# Side-chain edits in a minibinder against ribosomal protein uL11

The target was large ribosomal subunit protein uL11.

Target sequence: MAKKVIKLVKLQIPAGKANPAPPVGPALGQAGVNIMGFCKEFNARTQDQAGMIIPVEITVFEDRSFTFITKTPPAAVLLKKAAGIESGSGEPNKNKVASVKRDQVKEIAETKMPDLNAADVDAAMRMVEGTARSMGITIED

Starting binder sequence: SREEARRLERRMEELNNRYIELYRRRGIKLKDVEMDADSMTLEEKERSIRVYEQLVRKLEAEQ

In silico complex, binder last:
Amino acid sequence: MAKKVIKLVKLQIPAGKANPAPPVGPALGQAGVNIMGFCKEFNARTQDQAGMIIPVEITVFEDRSFTFITKTPPAAVLLKKAAGIESGSGEPNKNKVASVKRDQVKEIAETKMPDLNAADVDAAMRMVEGTARSMGITIED
Amino acid sequence: SREEARRLERRMEELNNRYIELYRRRGIKLKDVEMDADSMTLEEKERSIRVYEQLVRKLEAEQ
């Protein structure tokens, strides 16, 4: 029989930097979760995403075990980082060249897979490419 | 300093152990996980200690 959920906790945590200081500790302590256990698992899962703020949704069960899912930054943010720009083009058809490589699109799509509900990487890549096009970012190769 | 960091880490571990024990007395077994304090700054350790102190104090009062 599936365990009963007693609490959902939503936080935004810097990748690899979860610790019991606010806001993490108070939120999880009220739920009766092992705060250090969550921090260790979150940091291990997100250690390769240093520098990003990771939205996380934590499900707490009646026996005080937990699961969580992490969400990735919006595709627009990842594309701006890959293209080396701080903001999207206000007018996508300008001559200014902001571009990313197809390999970068694939990396972004793989990073975004948990959030995109795409059936596969190719579908996820098409979604990321759509976002890039709307921002005025071209895809090379 | 290293010595200050070690004192804070010891305090954090003491509080975490107390927190887990207070829940165990309530029939709730929290998974015992070793602390990874190496990635924390001194300020983060201090703030974590204050959080744990508040949690423990509340649990002790509800006893």

All structures and effects on binding described here were computed predictions, not laboratory measurements.

## Step 1: N16D

Binder Asn16, in the first helix, only grazed target Asn34 and Met36 before it was changed to aspartate. With N16D, predicted binding improved, and the edit was kept. Asp16 rested against target Met36, while binder Met35 gained contact with target Cys39. Since aspartate adds a charge with little change in size, the benefit may have come from a subtle resettling of the interface.

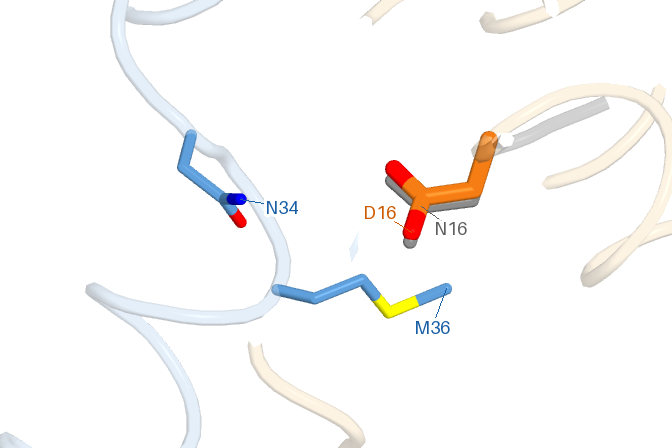
N16D beside target Asn34 and Met36, with the old side chain in gray, the new one in orange and target residues in blue. In every panel, a dashed line is a polar contact in that particular model; only those that persist from model to model count as bonds in the text.

## Step 2: D32Y

Tyrosine replaced Asp32, a binder loop residue that brushed target Asn34. The computed verdict on D32Y was neutral, and aspartate stayed. The ring made equally little contact with Asn34, suggesting that it found no useful surface. Elsewhere, some contacts appeared, while binder Met35 lost target Asn19 and Cys39.

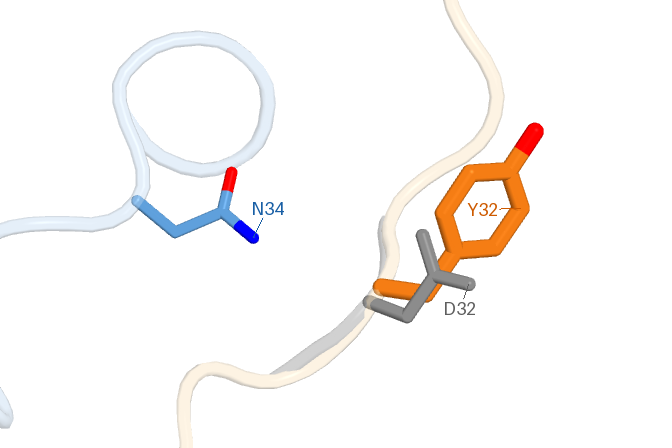
D32Y beside target Asn34.

## Step 3: I20H

Binder Ile20, in the first helix and marginally in contact with target Asn34, became histidine. The I20H change seemed to hurt predicted binding and was dropped. His20 remained peripheral, but binder Tyr52 lost target Met36 and binder Met35 lost target Asn19 and Cys39, although binder Glu44 reached Asn19. The more polar side chain may have disturbed the interface indirectly.

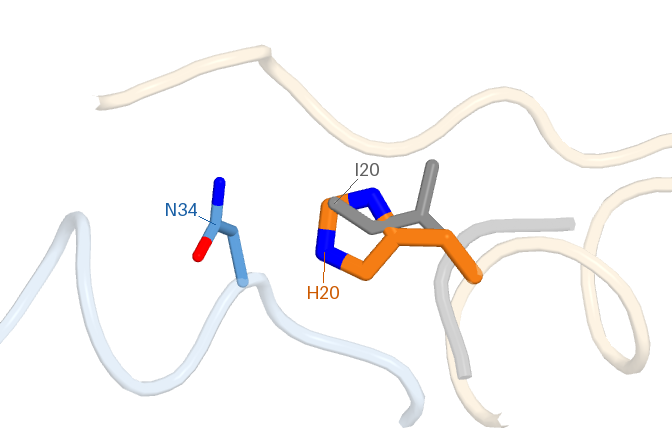
I20H beside target Asn34.

## Step 4: Y19F

This edit removed the hydroxyl from binder Tyr19, a first-helix residue that lay against target Gly29 and hydrogen-bonded to the backbone of target Val33. Predicted affinity fell far below that of the best design so far, and tyrosine was retained. The variant could not be placed reliably on the target. Because phenylalanine preserves the ring, the missing hydrogen bond was the likely cause.

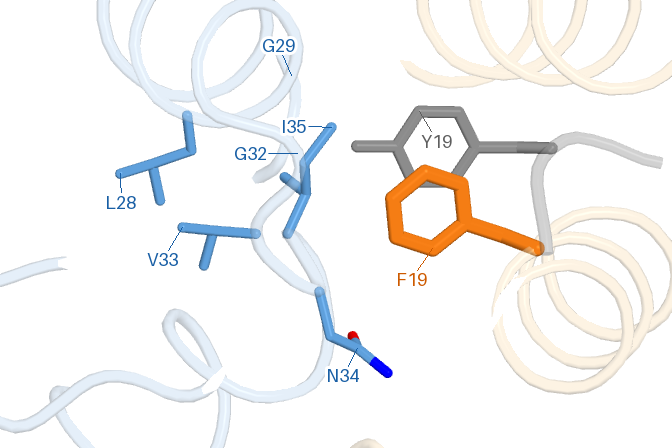
Y19F with target Leu28, Gly29 and Gly32 through Ile35.

## Step 5: K31F

Lys31, in the binder loop, formed a hydrogen bond to target Asn34 through its backbone and was replaced by phenylalanine. What K31F produced was weaker predicted binding, so it was discarded. No dependable bound arrangement emerged, leaving no contacts to explain the loss. Phenylalanine could in principle make the same backbone bond, but may have favored a different loop shape.

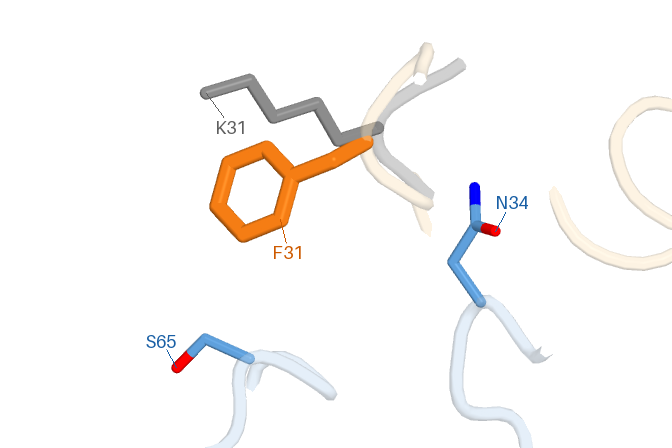
K31F with target Asn34 and Ser65.

## Step 6: Y23L

Leucine replaced binder Tyr23, which leaned from the first helix onto target Gly32. As for Y23L, modelled binding was essentially unaffected, and tyrosine stayed. Leu23 still covered Gly32, although binder Met35 lost target Asn19 and Cys39, and binder Tyr52 lost target Ile35. A nonpolar side chain apparently sufficed against this glycine, even without a ring.

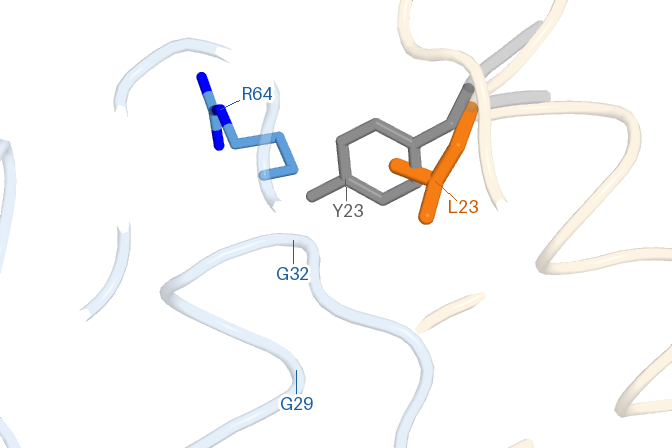
Y23L with target Gly29, Gly32 and Arg64.

## Step 7: E13F

Binder Glu13, a first-helix residue with no consistent target contact, became phenylalanine. The computed verdict on E13F was a gain, and it was carried forward with N16D. Phe13 and its binder neighbor Met12 both now met target Met36, and binder Met35 reached target Pro20. Aromatic rings pair well with methionine, so the edit probably extended a hydrophobic patch around Met36.

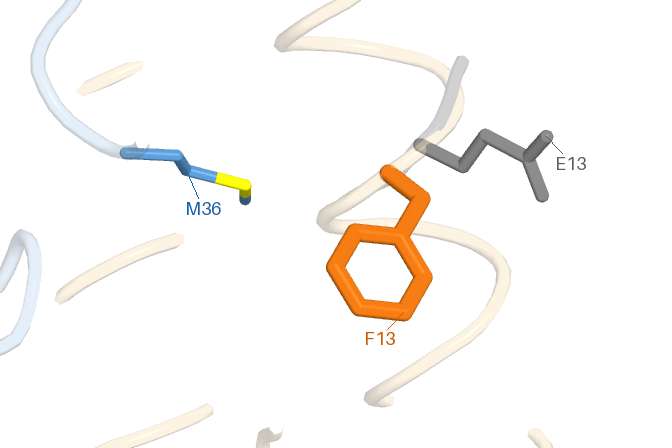
E13F beside target Met36.

## Step 8: Y19D

Aspartate replaced binder Tyr19, the hydrogen-bond partner of the target Val33 backbone. The change appeared to hurt predicted binding severely and was not adopted. The binder's position on the target became uncertain. Although polar, aspartate was presumably too short to reach the same backbone, and it put a charge where the ring had been.

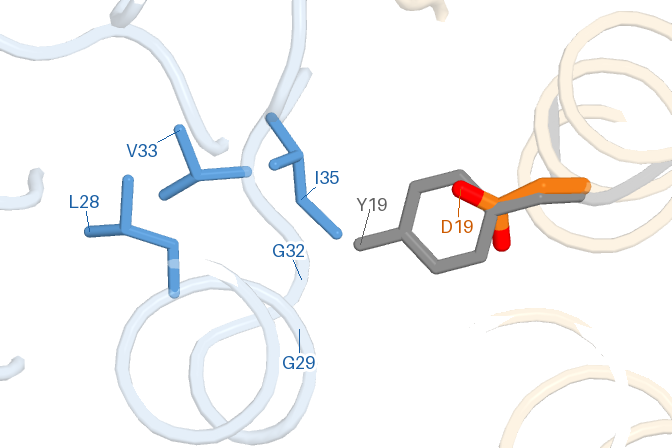
Y19D laid onto the earlier design's pose, with target Leu28, Gly29, Gly32, Val33 and Ile35.

## Step 9: D16E

Binder Asp16, which rested on target Met36, was lengthened by one methylene group to glutamate. Expected affinity declined sharply from the best design so far, so aspartate remained. Glu16 still touched Met36, and the backbone of binder Glu34 gained a hydrogen bond to target Lys40, but binder Met35 lost target Pro20. These contacts did not readily explain so large a drop; with charge unchanged, the extra length was the likely problem.

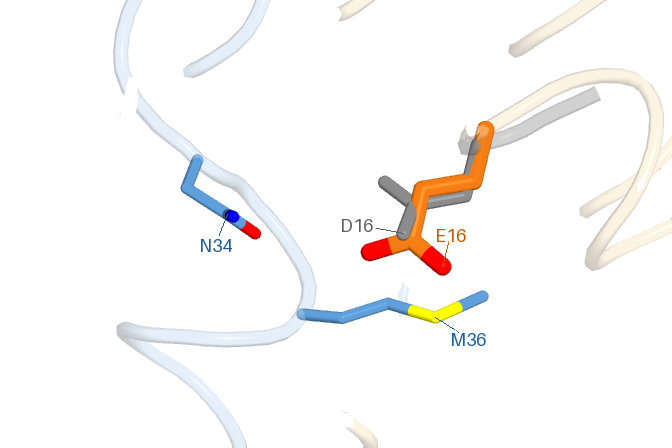
D16E with target Asn34 and Met36.

## Step 10: F13M

Methionine replaced binder Phe13, whose ring lay against target Met36. F13M yielded weaker modelled binding, and phenylalanine was kept. Met13 maintained the contact with Met36, but binder Met35 again parted from target Pro20. A flexible chain probably supported this patch less well than a broad, rigid ring.

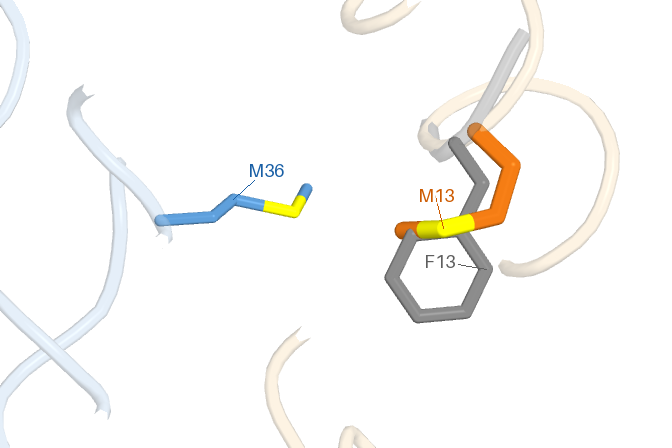
F13M beside target Met36.

## Step 11: Y23K

Binder Tyr23, which covered target Gly32, was changed to lysine. With Y23K, predicted binding suffered greatly, and the edit was rejected. No trustworthy complex was obtained. Since leucine had been tolerated here, the likely difficulty was a charged group at a site suited to nonpolar packing, more than the loss of the ring.

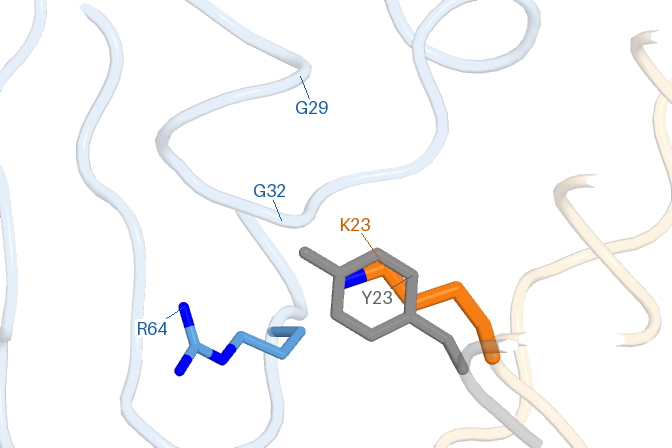
Y23K with target Gly29, Gly32 and Arg64.

## Step 12: L30M

Leu30, in the binder loop, contacted target Asn34 and Arg64 before it became methionine. L30M was judged a gain in predicted binding and joined N16D and E13F. Met30 kept Asn34 and exchanged Arg64 for target Val33, while binder Tyr19 gained contact with target Ile35. The unbranched side chain may have fitted this target loop better and let Tyr19 settle more closely.

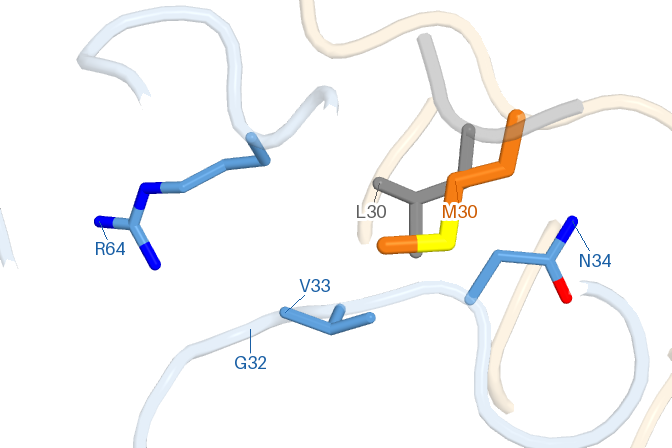
L30M with target Gly32, Val33, Asn34 and Arg64.

## Step 13: Y19F

Phenylalanine was tried again at binder Tyr19, which now touched target Ile35 as well as bonding to the target Val33 backbone. The change again seemed to hurt badly in the prediction, and tyrosine stayed. The variant had no well-defined placement, suggesting that the packing gained since the earlier attempt could not compensate for the hydroxyl.

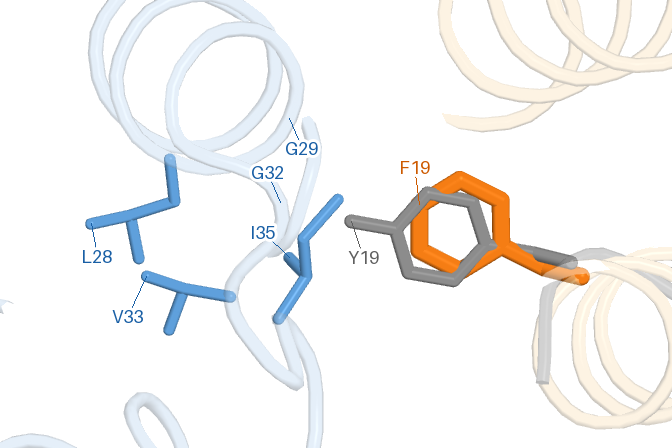
Y19F laid onto the earlier design's pose, with target Leu28, Gly29, Gly32, Val33 and Ile35.

## Step 14: R47S

Binder Arg47, in the second helix, lay against target Pro22 and was shortened to serine. Predicted affinity showed no real departure from the best design so far, which kept arginine. Ser47 touched target Ala21 instead, so neither length nor positive charge appeared necessary here.

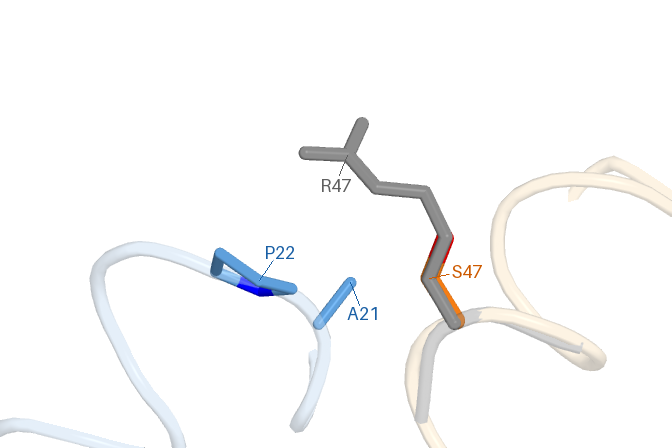
R47S with target Ala21 and Pro22.

## Step 15: S48F

Phenylalanine replaced binder Ser48, a second-helix residue that sat against target Pro20 and hydrogen-bonded to the backbone of target Ala21. What S48F produced was far weaker predicted binding, and it was discarded. The binder could no longer be positioned with confidence. The ring could not form serine's side-chain hydrogen bond and probably crowded the proline-rich target loop.

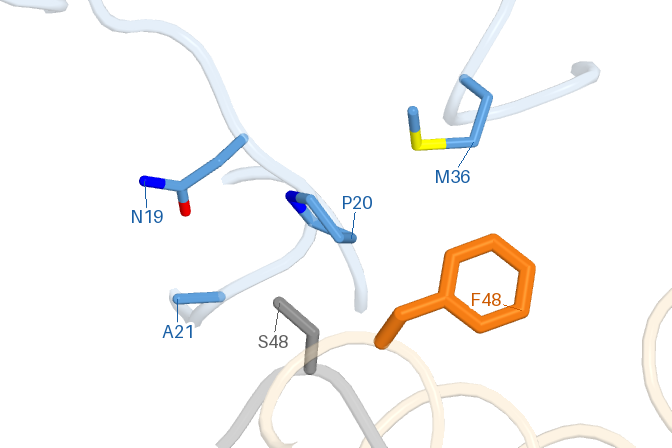
S48F with target Asn19, Pro20, Ala21 and Met36.

## Step 16: S48Q

Binder Ser48, with the same contacts to target Pro20 and Ala21, was changed to glutamine. With S48Q, computed binding also suffered heavily, and serine was retained. Again no reliable bound structure resulted. Glutamine can form hydrogen bonds, so polarity alone seemed insufficient, and the site probably required a small side chain.

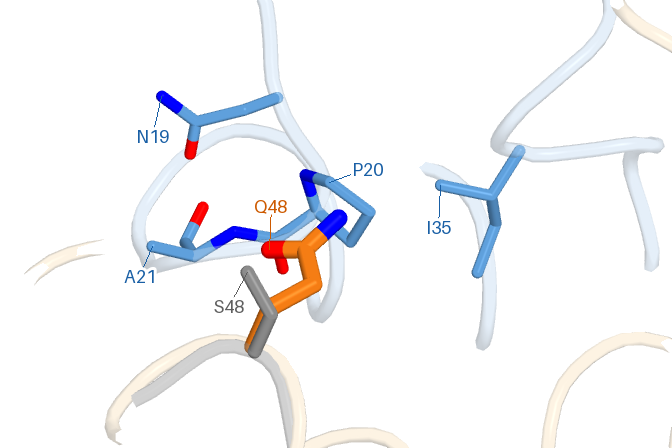
S48Q laid onto the earlier design's pose, with target Asn19, Pro20, Ala21 and Ile35.

## The design carrying E13F, N16D and L30M

The best design overall combined E13F, N16D and L30M. It was predicted to bind far better than the starting design, and its interface was modelled with confidence.

Final binder sequence: SREEARRLERRMFELDNRYIELYRRRGIKMKDVEMDADSMTLEEKERSIRVYEQLVRKLEAEQ

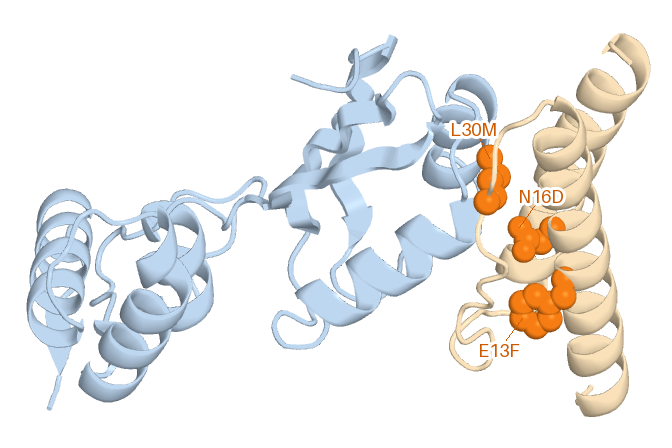
The final complex, with the target in pale blue, the binder in pale orange and the side chains changed by E13F, N16D and L30M as orange spheres.

The predictions favored two hydroxyl groups directed at the target backbone: binder Tyr19 at target Val33, and the small binder Ser48 at target Ala21. Around target Met36, they preferred an aromatic ring at binder position 13 and a short acidic side chain at 16, alongside binder Met12, Met35 and Tyr52. Along the target loop from Gly32 to Asn34, they favored methionine at binder position 30 and accepted either tyrosine or leucine at 23. Binder Val51 and Leu55 supplied further nonpolar contact between target Ala21 and Gly29, although they were never varied.

Binder positions 32 and 47 each tolerated the one replacement tried, without benefit. In the binder, the predictions argued most strongly against losing the hydroxyl at 19, enlarging 48, lengthening 16 or placing lysine at 23, and also disfavored methionine at 13, histidine at 20 and phenylalanine at 31.